Researcher: The target is an extradiol ring-cleavage dioxygenase LigAB LigA subunit domain-containing protein from Alphaproteobacteria.

Target sequence: MTQIATERALWDVTSGPDKIQQYMADPDAFLAPYGMSDEEKALMKEKNVKALADQGHSHMLLMLFFVAVSGGFSALPEYLGALNGPAQ

Starting minibinder: MKSARRILEEIFDEIIEYVDDPDKADKLLYELINFLSKNFGSPELAEELFRVFRLFIEDYRKAEPENKDRYLRRLREFFRGFVEYIEEIIRKNQ

This is the structural model for those sequences.
């Protein structure tokens, strides 16, 4: 599996409201063409931004992805908590 | 008298304008953190946001040249949404 496939999916899912809607309607269908492993797909579906950041993915893309799929910027504190682990 | 929206919009516009100037961008992020610390609800959360925004700017500077415009468009979208969120937080904390 390559980090490149997941990074491409992150760029595409965050590219606009239509892509967010497609992703949320059927994440498996959205992610299928990227050549991602089942584990990488699970990380995105679980919104595990800490694991994705630990793999070296863009912090901007991860925040944009997380807030977009979590109902907007009201989820920003949740993102910060998830990224930093135990700190609040 | 400037509203919180206008203050943040001006700071973010300058951050975008000077995104390739590390010293100026850091100064502008510091201005942002001072504003957020007074108005966002917790100095610790404001410091976390400072670190994350600095990482965004560093990600932009490291991006391949063909991705920089795309990166800036995403950063502008993020700032626009963030301003609306902060405005709501300030309103609720009155």
């Amino acid at each position: 599996m390559t980090q490149i496939a997941t990074e491409r999916a992150l760029w595409d899912v965050t590219s606009g409201p239509d892509k967010i809607q497609q992703y949320m309607a059927d994440p498996d269908a959205f992610l299928a063409p990227y050549g991602m492993s089942d584990e990488e797909k699970a990380l995105m579906k679980e919104k595990n931004v800490k694991a994705l950041a630990d793999q070296g993915h863009s912090h901007m893309l991860l925040m944009l992805f997380f807030v977009a799929v979590s109902g907007g910027f009201s989820a920003l504190p949740e993102y910060l908590g998830a990224l930093n682990g135990p700190a609040q | 008298m400037k509203s919180a929206r206008r203050i943040l919009e001006e700071i973010f516009d300058e951050i975008i304008e000077y995104v390739d100037d590390p010293d100026k961008a850091d100064k502008l992020l510091y201005e942002l953190i001072n504003f957020l610390s007074k108005n966002f609800g917790s100095p610790e959360l404001a410091e976390e946001l400072f670190r994350v925004f600095r990482l965004f700017i560093e990600d932009y500077r490291k991006a391949e040249p063909e991705n920089k415009d795309r990166y800036l468009r995403r950063l502008r979208e993020f700032f626009r949404g963030f301003v609306e969120y902060i405005e709501e937080i300030i309103r609720k904390n009155q």

Modeller: Every structure and outcome here is predicted; none comes from measurement.

Researcher: The binder's E77, on helix 4, has no steady contact with the target. Hypothetically, would E77R make binding worse or better?

Modeller: Better, by prediction, so this design becomes the current lead. R77 hydrogen-bonds to the backbone of target S15, and binder L75 now meets target M60. Arginine probably helps because it can donate a hydrogen bond to a backbone carbonyl, which glutamate cannot.

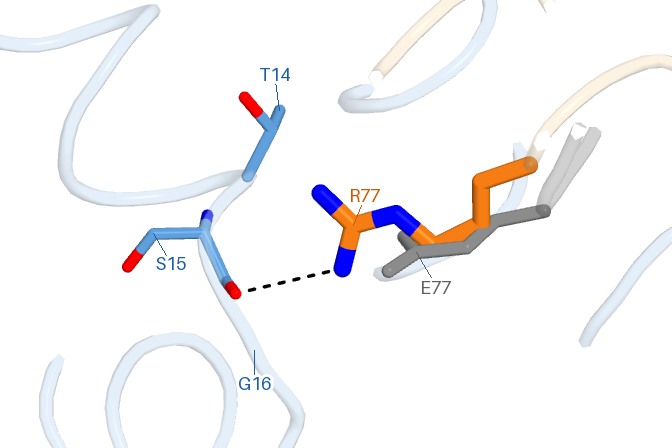
E77R near target T14, S15 and G16, with the old side chain gray, the new one orange and target residues blue. These views use one predicted model apiece and draw its polar contacts as dashes; the text follows the consensus of the predictions, so the two can differ.

Researcher: Binder F78, on helix 4, rests against target M63, L64 and F73. Is F78M likely to strengthen binding?

Modeller: No, it is predicted to weaken it greatly. No reliable bound arrangement emerges, so new contacts are unknown. Flexible methionine may be a poor replacement for a broad, rigid ring in this hydrophobic patch.

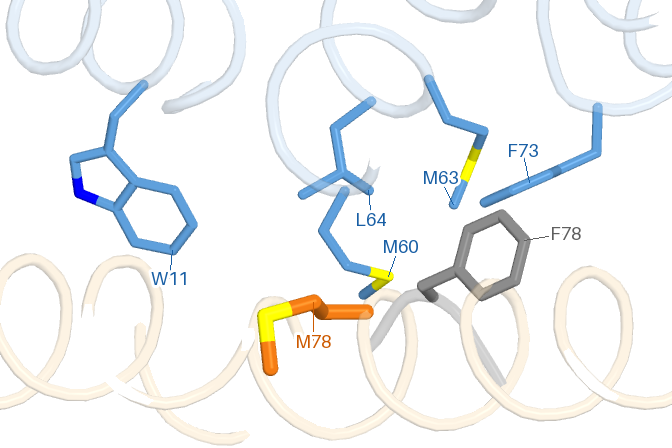
F78M with target W11, M60, M63, L64 and F73.

Researcher: Binder R74, on helix 4, hydrogen-bonds to target T14 and the W11 backbone, and touches W11, S15 and M60. What's R74K likely to do?

Modeller: Diminish predicted binding. The binder sits differently, with lysine keeping the W11 backbone bond but bonding to S15 instead of T14 and leaving M60. Its amine may not reproduce the bonding geometry of arginine's flat guanidinium group.

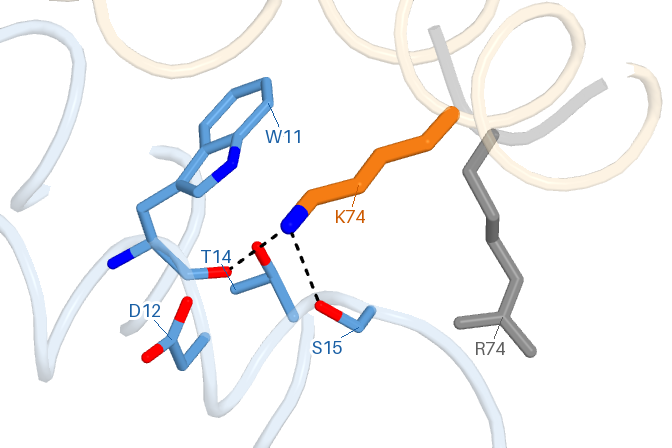
R74K with target W11, D12, T14 and S15, the old binder laid onto the new pose.

Researcher: Back at binder F78, against target M63, L64 and F73, should F78T be avoided?

Modeller: Yes, predicted binding drops. In an altered pose, threonine touches target W11 and L64 but misses M63 and F73. It is probably too small and polar to span the patch.

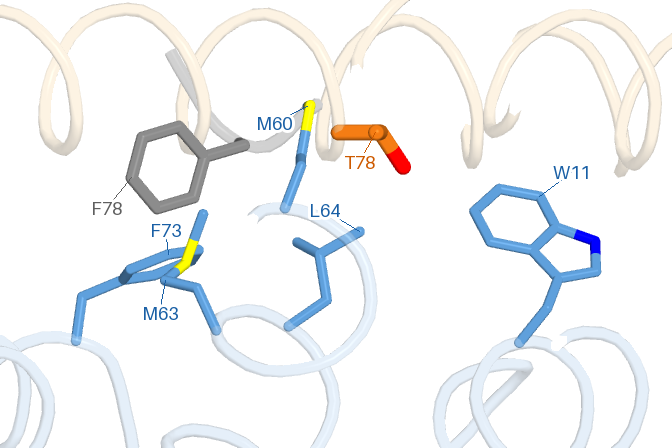
F78T with target W11, M60, M63, L64 and F73.

Researcher: Binder L55, on helix 3, leans on target H59. How does L55F affect the thermodynamic favourability of binding?

Modeller: It goes down sharply in the prediction. Phenylalanine still touches H59, while binder D59 gains a hydrogen bond to target S58 and binder R70 a salt bridge to target D12. These contacts don't explain the loss.

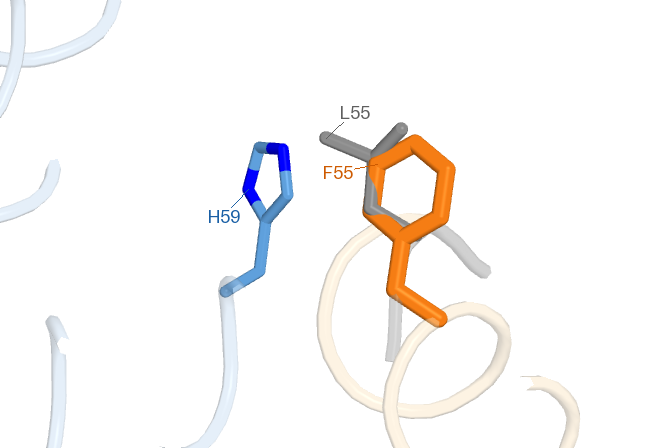
L55F beside target H59.

Researcher: Binder R70, on helix 4, lies against target W11. Suppose R70D is introduced. What happens to binding?

Modeller: It is predicted to decrease. Aspartate still touches W11, and binder D59 gains hydrogen bonds to target S58 and the M60 backbone. Possibly a short, negative side chain suits tryptophan's electron-rich ring less than a long, positive one.

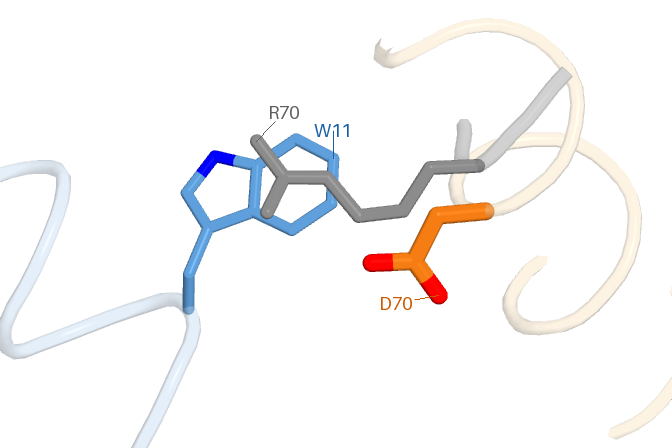
R70D beside target W11.

Researcher: Binder G81, on helix 4, only grazes target F73. Would G81A make binding worse or better?

Modeller: Better, as modelled, and the current lead now carries E77R/G81A. Alanine settles against F73, and binder R74 gains contact with target L64. The methyl group probably fills a small gap and may also steady the helix.

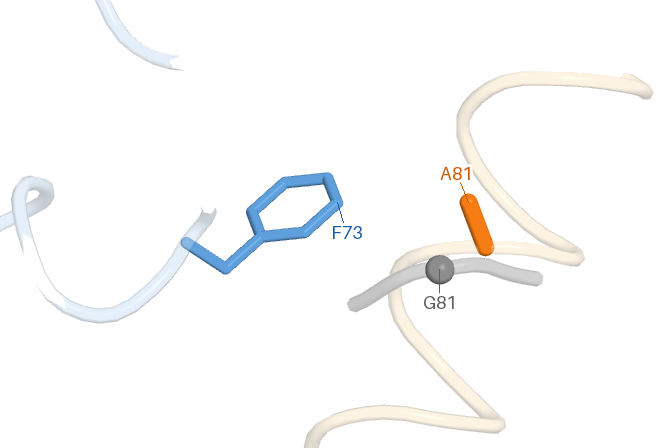
G81A beside target F73.

Researcher: Binder L45, on helix 3, just brushes target L80. Is L45Y likely to strengthen binding?

Modeller: No, it is expected to weaken it. Tyrosine reaches target P77 and L80, so the contacts alone don't account for the decline.

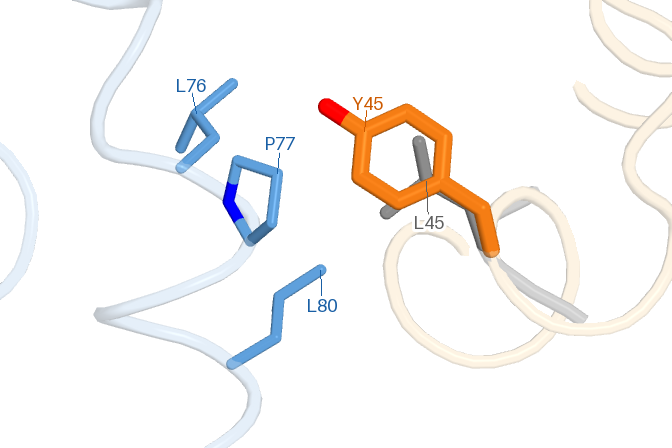
L45Y with target L76, P77 and L80.

Researcher: Binder E48, on helix 3, touches target L80. What's E48Q likely to do?

Modeller: Likely nothing: predicted binding is about the same, and the current lead keeps E48. Glutamine also touches L80, suggesting that this contact doesn't depend on charge.

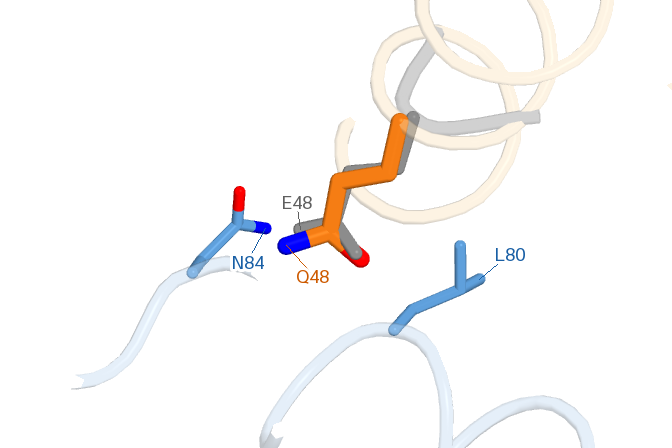
E48Q with target L80 and N84.

Researcher: In the current lead, R74 hydrogen-bonds to target T14 and the W11 and T14 backbones, and lies against W11, M60 and L64. Should R74K be avoided in this setting?

Modeller: Yes, computed binding drops steeply. Lysine keeps the T14 bonds and fits among target W11, T14, M60, L61 and L64, but loses the W11 backbone bond. Arginine seems better able to bridge W11 and T14.

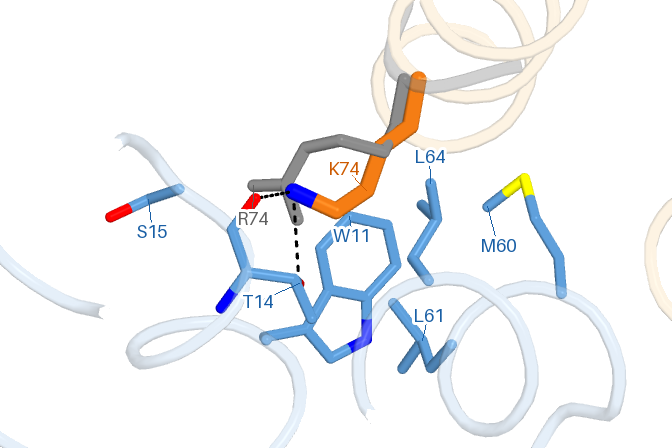
R74K with target W11, T14, S15, M60, L61 and L64.

Researcher: Binder F56, on helix 3, nestles against target H59, M60 and M63. How does F56I affect the favourability of binding?

Modeller: It is predicted to fall a long way, and the binder cannot be placed with confidence. Isoleucine, smaller and branched near the backbone, probably cannot cover the surface that the ring does.

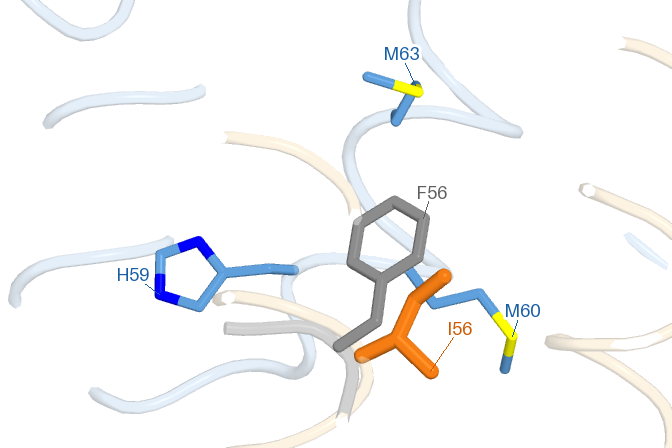
F56I laid onto the earlier design's pose, with target H59, M60 and M63.

Researcher: Binder Y85, on helix 4, contacts target F73 and S74. If Y85H goes in, what happens?

Modeller: Modelled binding decreases greatly. Histidine keeps F73 but loses S74, perhaps because its smaller, more polar ring covers less of that target helix.

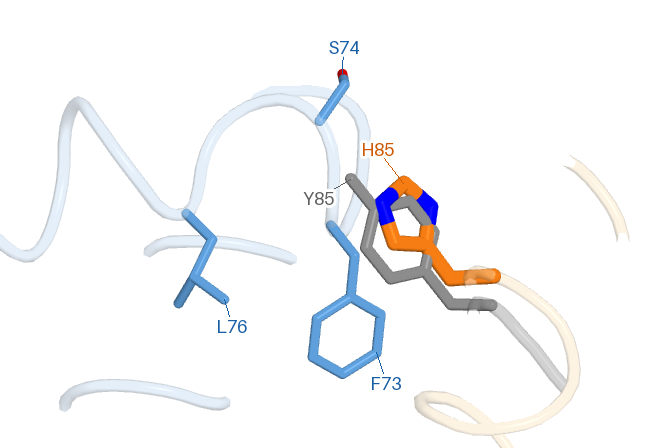
Y85H with target F73, S74 and L76.

Researcher: Returning to binder F56, against target H59, M60 and M63, would F56L make binding worse or better?

Modeller: Far worse, by prediction, with no dependable pose. Leucine and isoleucine are both hydrophobic, so the position appears to need the ring's size or shape as well.

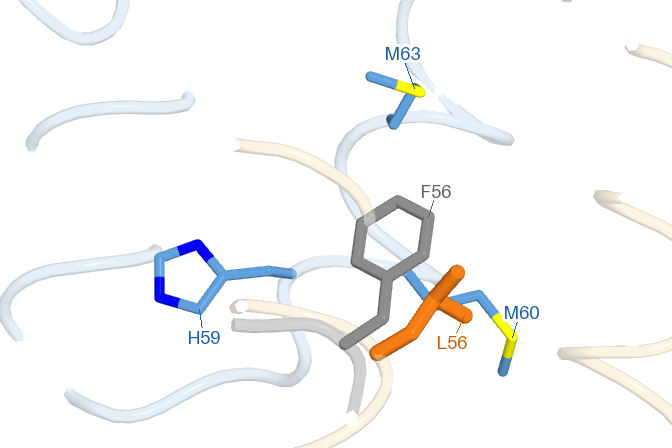
F56L laid onto the earlier design's pose, with target H59, M60 and M63.

Researcher: Binder V52, on helix 3, touches target M63 and L80. Is V52L likely to strengthen binding?

Modeller: Yes, that is the prediction, and the current lead becomes E77R/G81A/V52L. Leucine keeps L80 and trades M63 for target Y79, while binder L49 loses contact with target L76. The longer side chain plausibly fits well enough against Y79 to outweigh those losses.

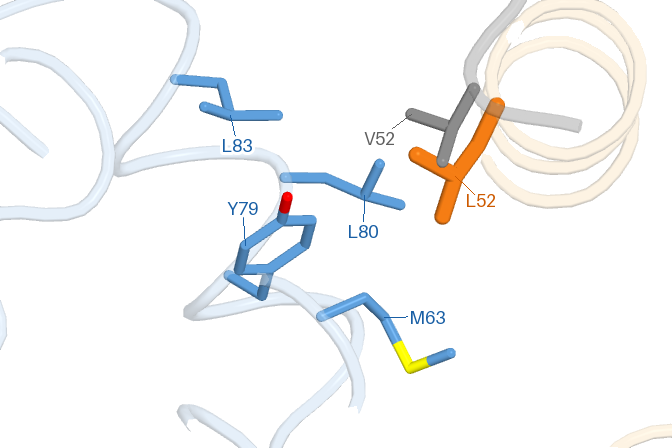
V52L with target M63, Y79, L80 and L83.

Researcher: With that substitution in place, binder R74 still bonds to target W11 and T14 and touches M60 and L64. What's R74K likely to do now?

Modeller: Greatly diminish predicted binding. Lysine holds T14 but loses the W11 backbone bond, and binder R77 loses its bonds to the target's T14 and S15 backbones. Binder L49 regains target L76 and binder D59 bonds to target S58, apparently without compensating. R74 may support the neighbouring hydrogen bonds as well as its own.

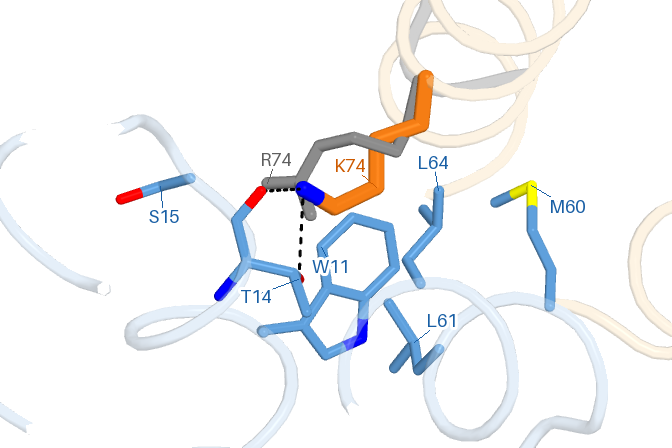
R74K with target W11, T14, S15, M60, L61 and L64.

Researcher: Binder D59, on helix 3, hydrogen-bonds to the backbone of target H59. Should D59E be avoided?

Modeller: Not necessarily; it is predicted to be about neutral, and the current lead keeps D59. Glutamate retains that bond, adds bonds to target S58 and the M60 backbone, and rests on S58 and H59. The cost of ordering a longer side chain may cancel the gain.

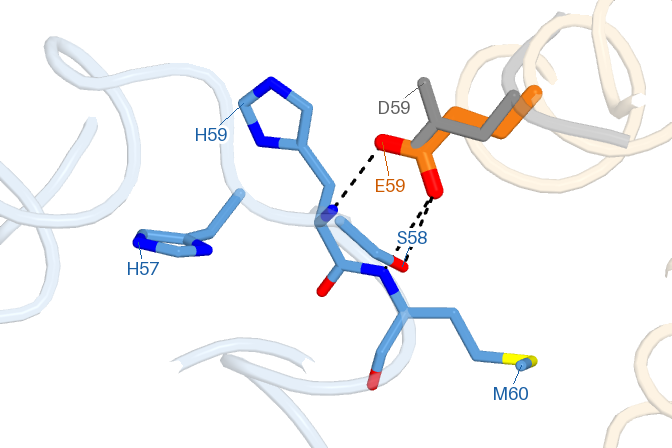
D59E with target H57, S58, H59 and M60.

Researcher: Which design is best overall?

Modeller: The one carrying E77R/G81A/V52L. It is predicted to bind far better than the starting design, with a confidently modelled interface.

Final sequence: MKSARRILEEIFDEIIEYVDDPDKADKLLYELINFLSKNFGSPELAEELFRLFRLFIEDYRKAEPENKDRYLRRLRRFFRAFVEYIEEIIRKNQ

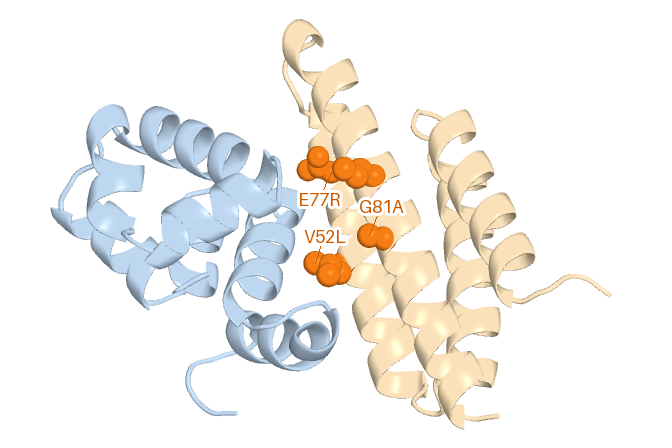
The final complex, with the target pale blue, the binder pale orange and the E77R/G81A/V52L side chains as orange spheres.

Researcher: What does this target want from a binder?

Modeller: The predictions favor a hydrophobic face on binder helices 3 and 4, built around aromatic rings: F56 against target H59, M60 and M63, F78 against target M63, L64 and F73, and Y85 against target F73 and S74. Modest enlargements nearby help, with alanine at binder position 81 meeting target F73 and leucine at 52 reaching target Y79 and L80.

They also favor arginines on helix 4: R74 bridging target W11 and T14, R77 bonding to the target backbone at T14 and S15, and R70 beside target W11. Binder positions 48 and 59 tolerate the conservative substitutions E48Q and D59E.

The predictions argue against smaller side chains at binder positions 56, 78 and 85, lysine at 74 and aspartate at 70. They also disfavor replacing the leucines with tyrosine at 45 or phenylalanine at 55, even though those designs add contacts.